Designing a minibinder for a C40 family peptidase

This site on a C40 family peptidase from Methylococcaceae poses a mixed chemical problem. Much of it is built from loops, where serine and threonine hydroxyls lie among aromatic rings and charged side chains. A binder has to cover the nonpolar surfaces while replacing the hydrogen bonds that the polar groups would otherwise make with water.

Target sequence: MLLVGCASTPPVPEVKRYPPVVTYALSLQGAPYRWGKASPEEGFDCSGFVQHVYAQQGIRIPRTVSEMAVALPQVSKSDLHAGDLVLFNTVRNKASHVGLYIQDRKFIHAPSSRAGKVQISSLENQYWRQRFIGVRRPNGLEE

Starting minibinder, 64 residues: DDDDLTEDELDSRLDEKLQDFYFFVYEKSGDAKKADRLLKEAAERYGDSYRKFMRFFRRFEAAN

Computed backbone of the complex, before any changes:
């Protein structure tokens, strides 16, 4: 006869839990930036990174940032959730960059060849803050 | 490499290189307002041609 004795200790409430899409995105930190690529084997550009991350969750999203901006449901900046896509317009009045929101005004993305790798950046940074244009929330398992 | 890209691919590449330009200026000057101003000026002048922008950027890097 086995005695039940180990289930009585509640977990400490301060442990943060990410949705699986965010956990997987974070596991790709340091993956090389590669323009035009969308896989861990080849590397990622910005839209390829988030497309791959969502594909691993069984959710299809468009390949390009401009298609994401048109096709995906808009969400107010005040309603940001972990896993949401944050979009940026660098200069030419079009959606040109995308990242995946984590928490605490931080997002993970594949930024550029010079930056070199998938990394975390801040919505408080002057460059990203001034160029932020909106939020998109892919639909799929959440529907 | 760059010579094999379509116009759409060059357009996407240009947005990435404009980002690189901003951070280059910011890294050298420590001045986000200067970096933003110079980015906007370069985009206005070269924002329709990846090849023109990269020629400018390479010369800019060499001078700074």
């Amino acid at each position: 006869m086995l005695l039940v004795g180990c289930a009585s200790t509640p977990p400490v409430p301060e442990v943060k839990r990410y949705p699986p899409v965010v956990t997987y995105a974070l596991s790709l930190q340091g993956a090389p930036y590669r323009w035009g690529k969308a896989s861990p084997e080849e590397g990622f550009d910005c839209s390829g990174f988030v497309q791959h991350v969502y594909a691993q969750q069984g959710i299809r999203i468009p390949r390009t940032v401009s298609e994401m901006a048109v096709a995906l449901p808009q969400v107010s900046k005040s309603d940001l959730h972990a896993g949401d896509l944050v979009l940026f317009n660098t200069v030419r009045n079009k959606a040109s960059h995308v990242g995946l929101y984590i928490q605490d005004r931080k997002f993970i993305h594949a930024p550029s060849s010079r930056a070199g790798k998938v990394q975390i950046s801040s919505l408080e940074n002057q460059y990203w803050r001034q160029r932020f244009i909106g939020v998109r929330r892919p639909n799929g398992l959440e529907e | 490499d760059d010579d094999d890209l379509t116009e759409d691919e060059l357009d996407s590449r240009l947005d990435e290189k404009l980002q690189d330009f901003y951070f280059f200026v910011y890294e050298k000057s420590g001045d986000a307002k200067k970096a933003d101003r110079l980015l906007k000026e370069a985009a206005e002048r070269y924002g329709d041609s990846y090849r023109k922008f990269m020629r400018f950027f390479r010369r800019f890097e060499a001078a700074n």

The binder has three helices and meets the target mainly through the first. Each step mutates the incumbent, meaning the best design so far, and is judged against it. All structures and outcomes here are computed predictions, with nothing measured at the bench.

1. F23L gives a large predicted gain and becomes the incumbent. On helix 1, Phe23 rests against target Tyr127, whereas the smaller leucine lies against target Arg114 and Ala115, so it may fit that loop better. Elsewhere, binder Asp8 picks up a hydrogen bond to target Ser66, and binder Asp15 trades its salt bridge with target Arg92 for a hydrogen bond to His97.

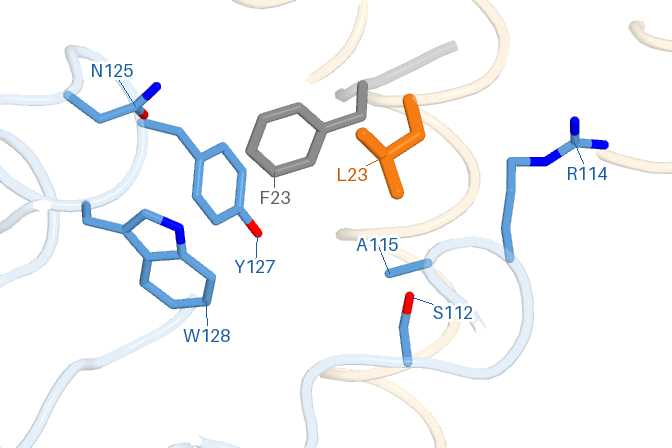
F23L near target Arg114, Ala115 and Tyr127, with the old side chain gray, the new one orange and target residues blue. Each close-up shows one of several predicted models, with close polar atoms joined by dashes; the text follows the consensus of the predictions, so the two can differ.

2. D8T is predicted to weaken binding. Asp8, early in helix 1, touches target Thr64 and hydrogen-bonds to Ser66. Threonine only grazes Thr64 and loses the bond, probably because it lacks the reach and accepting power of a carboxylate.

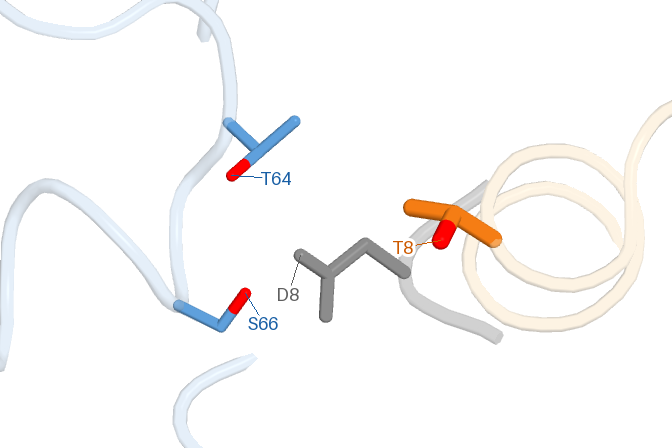
D8T beside target Thr64 and Ser66.

3. D11Y is predicted to strengthen binding and is kept. This helix 1 position gives up a salt bridge with target Arg92 and instead lays a ring against Val91 and Lys94. Covering those hydrocarbon surfaces seems worth more than the ion pair, though a new hydrogen bond from binder Lys40 to target Gln130 may contribute.

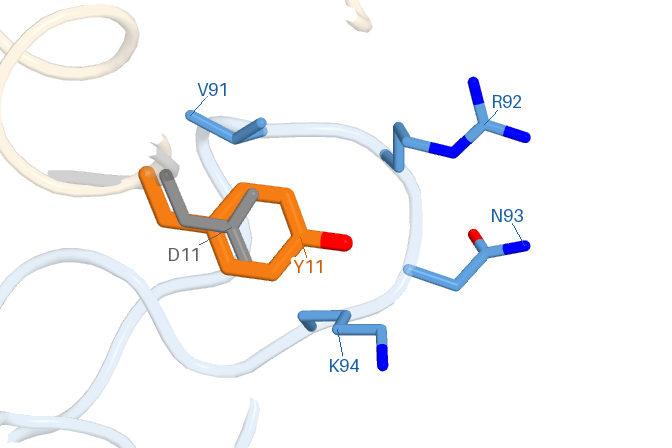
D11Y beside target Val91, Arg92 and Lys94.

4. S12A with Y22T produces a large predicted loss. Binder Ser12 had hydrogen-bonded to target Trp35, which alanine hardly reaches. Further along helix 1, Thr22 still meets target Tyr127, but with a smaller side chain. The binder shifts, and its Asp8 loses hold of target Thr64. Either mutation could be responsible, or both.

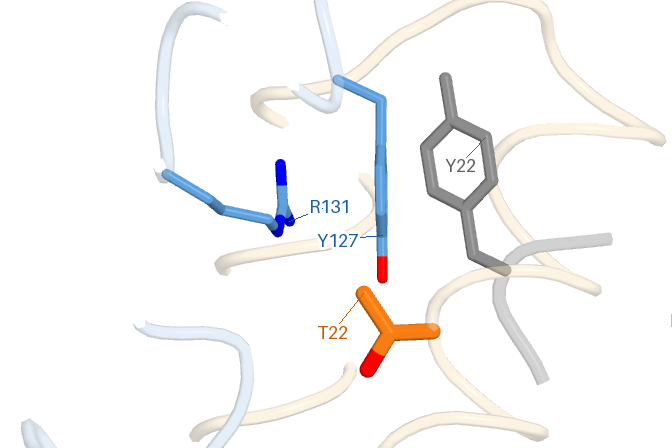
Y22T beside target Tyr127 and Arg131.

5. F24V comes out as a predicted loss. Both side chains sit on helix 1 against target Arg114, so the contacts do not readily explain it. A flat ring may simply cover an arginine better than a short, branched group does.

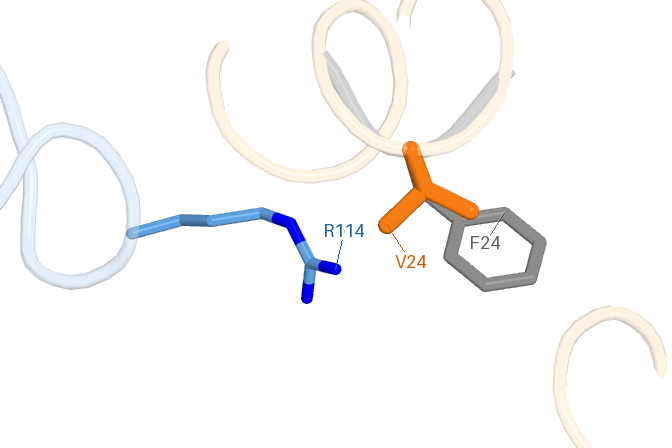
F24V beside target Arg114.

6. D20N leaves predicted binding essentially unchanged, and the incumbent stays. Asp20, on helix 1, hydrogen-bonds to target Ser112 and the backbone of Arg114. Asparagine preserves both bonds and adds one to target Ser113, suggesting that shape and hydrogen bonding count for more here than charge.

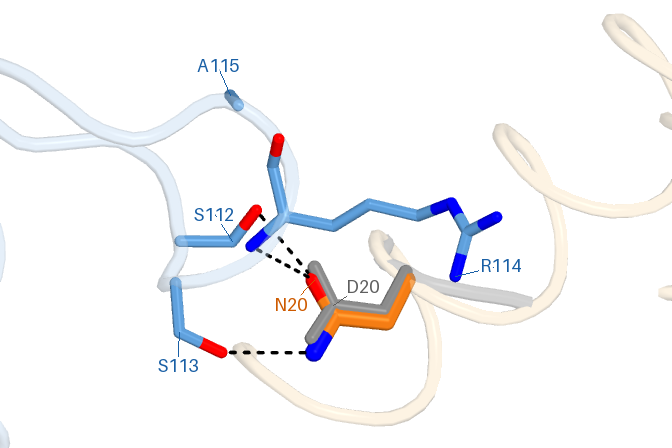
D20N beside target Ser112, Ser113 and Arg114.

7. D48T makes no appreciable predicted difference and is not adopted. Asp48, in a binder loop, only brushes target Arg92. Threonine makes fuller contact with it, apparently to little benefit.

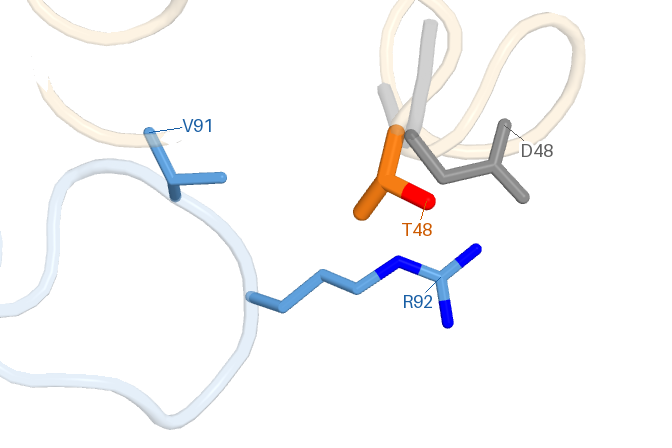
D48T beside target Val91 and Arg92.

8. L14P is predicted to weaken binding sharply. Binder Leu14 lies against target Val91, but the proline variant cannot be placed reliably on the target. Proline has no backbone NH to donate and probably distorts helix 1, the main binding element.

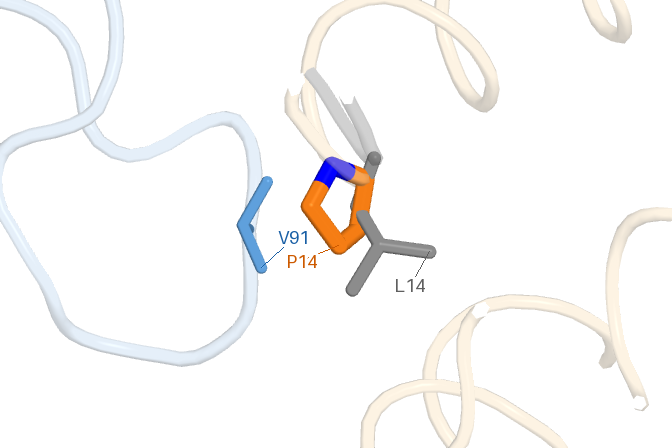
L14P overlaid on the incumbent's pose, beside target Val91.

9. D20W brings a large predicted loss, with no dependable binding arrangement. The bulky indole probably cannot fit where aspartate bonds to target Ser112 and the Arg114 backbone, and it has no oxygen to accept those bonds.

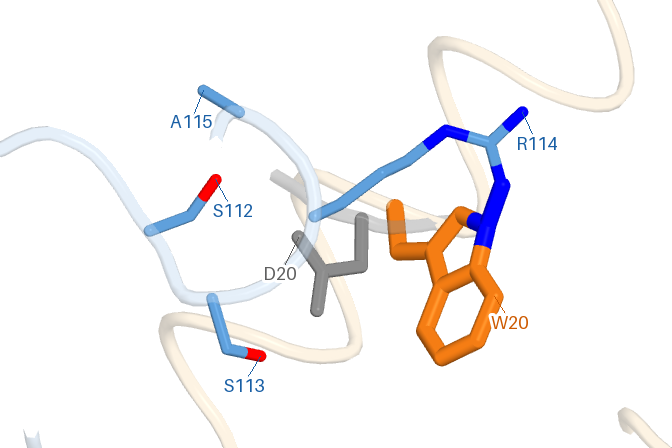
D20W with the target loop from Ser112 to Ala115.

10. D20E is predicted to weaken binding greatly, and the binder's placement becomes uncertain. The charge is the same, so length is the likely cause: one extra methylene may carry the carboxylate past its partners on the target's Ser112 loop.

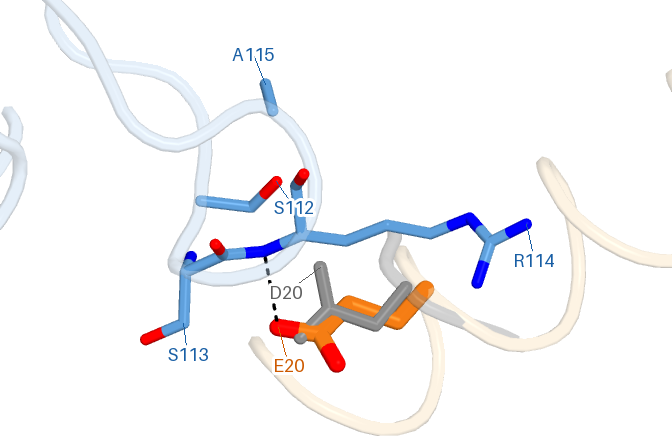
D20E with target Ser112, Ser113 and Arg114.

11. D15Q registers a predicted loss. From the middle of helix 1, Asp15 hydrogen-bonds to target Thr90 and His97. Glutamine makes neither bond and just leans on target Ser96, while binder Ser12 loses its bond to target Trp35. The longer, neutral amide seems poorly matched to this polar spot.

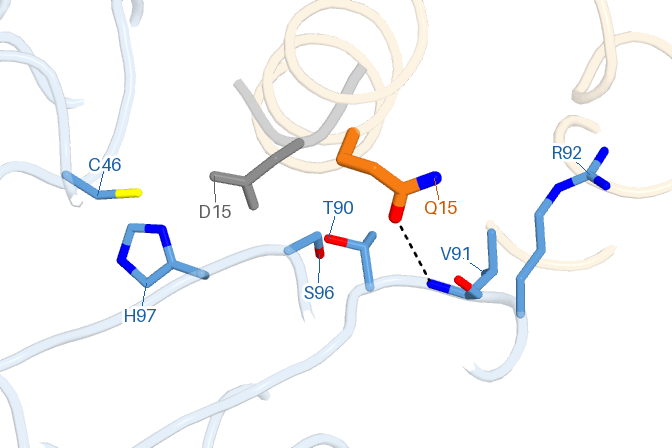
D15Q among target Thr90, Ser96 and His97.

12. E9L is predicted to weaken binding. Either residue at this helix 1 position touches target Trp35, and binder Asp48 even gains a salt bridge with target Arg92. The contacts leave this result unexplained.

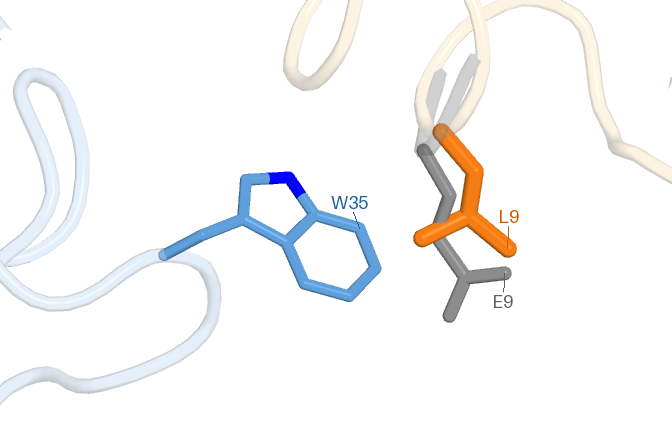
E9L beside target Trp35.

13. L39K causes a large predicted loss. Leu39 reaches from helix 2 to target Tyr127, and the lysine variant has no trustworthy docked position. Putting a charge into this nonpolar contact is probably costly, and it could also disturb the packing of the binder's own helices.

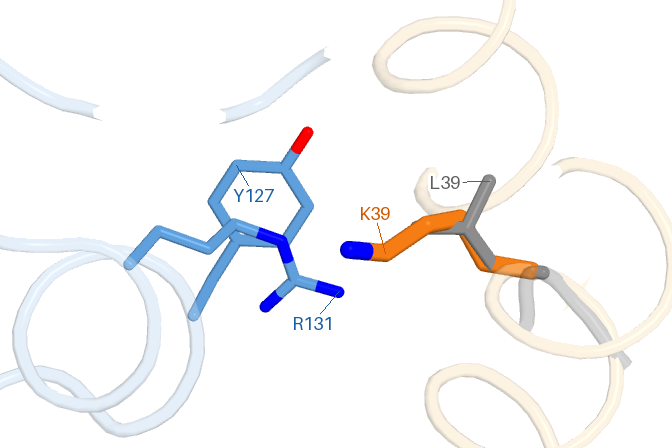
L39K overlaid on the incumbent's pose, near target Tyr127 and Arg131.

14. S12E with L18F yields a predicted gain, and both helix 1 mutations are carried forward. Where Ser12 bonded to target Trp35, Glu12 nestles among target Trp35, Thr64, Val65 and Ser96, hydrogen-bonding to Ser47 and the Val65 backbone. That may offset the like charge of nearby target Asp45. Binder Phe18 retains leucine's contact with target Val91 and extends it to Thr90. The two contributions cannot be separated.

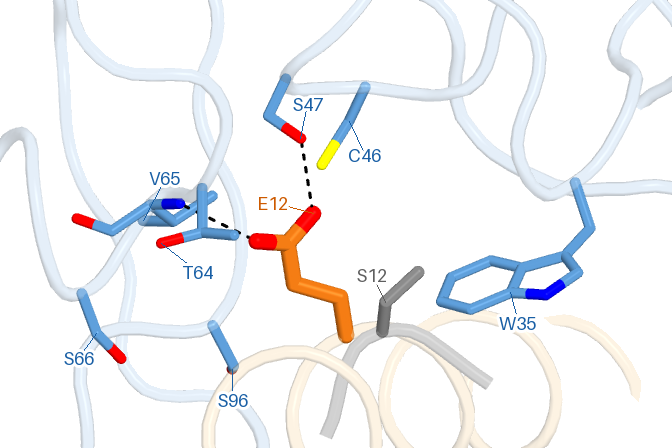
S12E among target Trp35, Ser47, Thr64, Val65 and Ser96.

15. E16M results in a predicted loss. On helix 1, Glu16 hydrogen-bonds to target Tyr33 and to both the side chain and backbone of Ser113. Methionine still rests on target Tyr33 and Ser112 but makes none of these bonds, so filling the space appears insufficient.

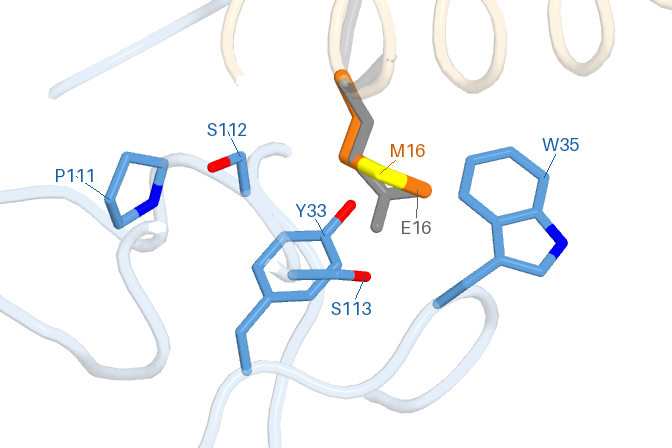
E16M beside target Tyr33, Ser112 and Ser113.

16. D20Y leads to a large predicted loss, and no convincing complex emerges. Although tyrosine has a hydroxyl, its ring probably holds it too far out to replace aspartate's bonds to target Ser112 and Arg114.

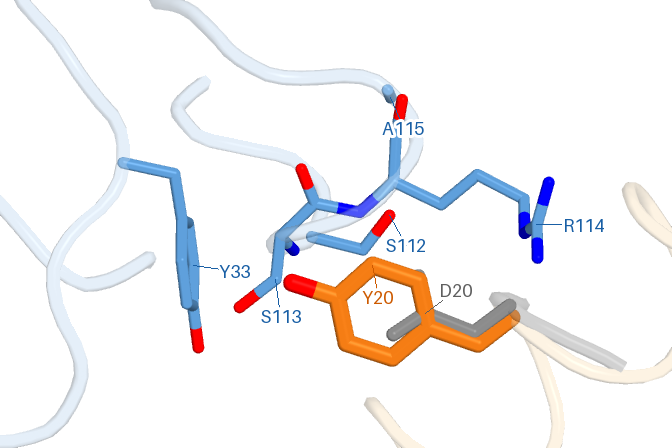
D20Y overlaid on the incumbent's pose, near target Tyr33, Ser112 and Arg114.

17. Y11D with E12S is predicted to weaken binding substantially. Both restore starting residues. Binder Asp11 forms salt bridges with target Arg92 and Lys94 in place of the tyrosine packing, Ser12 keeps only a faint touch on target Trp35, and binder Asp8 loses target Thr64 and Ser66. Phe18 is still in the binder, so it evidently cannot sustain the predicted gains without this pair.

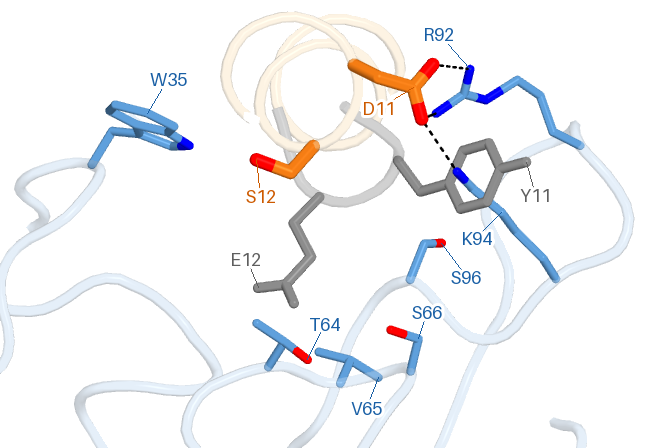
Y11D and E12S with target Trp35, Thr64, Val65, Arg92 and Lys94.

18. D20E with Y22R gives a large predicted loss and leaves the binding mode unresolved. In the incumbent, Asp20 bonds to the target's Ser112 loop and Tyr22 lies against target Tyr127. D20E alone had a similar effect in step 10, so little can be concluded about the arginine.

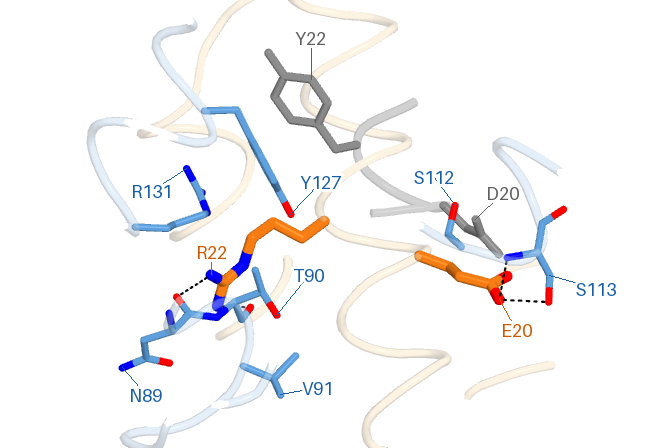
D20E and Y22R with target Ser112, Ser113, Tyr127 and Arg131.

19. R13K with D15E amounts to a predicted loss. On helix 1, Lys13 touches target Trp35 as arginine did. Binder Glu15 bonds to target Thr90 and Ser96 and pairs with Arg92, but abandons His97, and binder Leu14 loses target Val91. Losing His97 would fit step 11, though the lysine may share the blame.

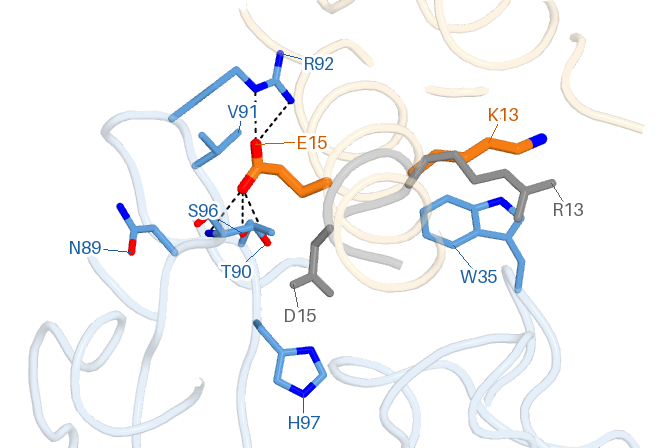
R13K and D15E with target Trp35, Thr90, Arg92, Ser96 and His97.

The best design overall is the incumbent from step 14. It carries D11Y, S12E, L18F and F23L, shows a large predicted gain over the start, and has a confidently modelled interface.

Final sequence: DDDDLTEDELYERLDEKFQDFYLFVYEKSGDAKKADRLLKEAAERYGDSYRKFMRFFRRFEAAN

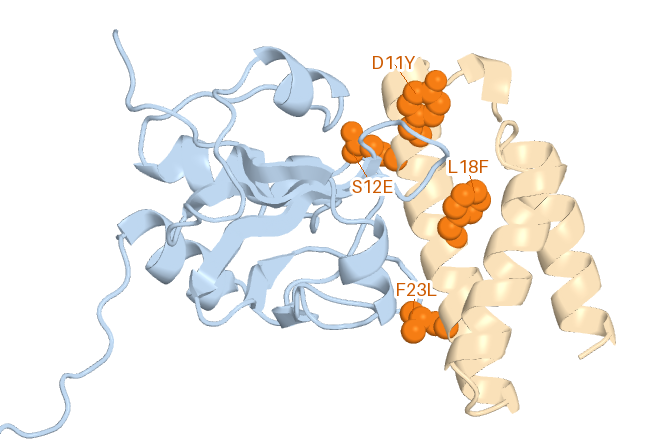
The final complex, with the target pale blue, the binder pale orange and the side chains from D11Y, S12E, L18F and F23L as orange spheres.

For this target, the predictions favor a helix carrying hydrogen-bond acceptors of well-matched length. Binder Asp8 serves target Thr64 and Ser66, Glu12 reaches target Ser47 and the Val65 backbone, Asp15 links target Thr90 and His97, and Glu16 holds target Tyr33 and Ser113. Binder position 20 needs a short polar side chain, aspartate or asparagine, against the target's Ser112 loop.

Around those bonds, the predictions favor nonpolar cover. The binder's Tyr11, Leu14 and Phe18 gather on target Val91, its Leu23 and Phe24 on target Arg114, and its Tyr22 and Leu39 on target Tyr127, although positions 12, 18 and 22 were only changed in paired mutations. Binder Gln19 bonds to target His97 and the Pro111 backbone, and binder Glu27, Asp36 and Glu61 pair with target arginines, but these remain untested.

The predictions argue against longer or bulkier residues at binder position 20, proline at 14, lysine at 39, valine at 24, leucine at 9, and swaps that sacrifice the hydrogen bonds at 8, 15 or 16. They also give little reason to chase salt bridges with target Arg92, since several variants gain one and are still predicted to bind more weakly.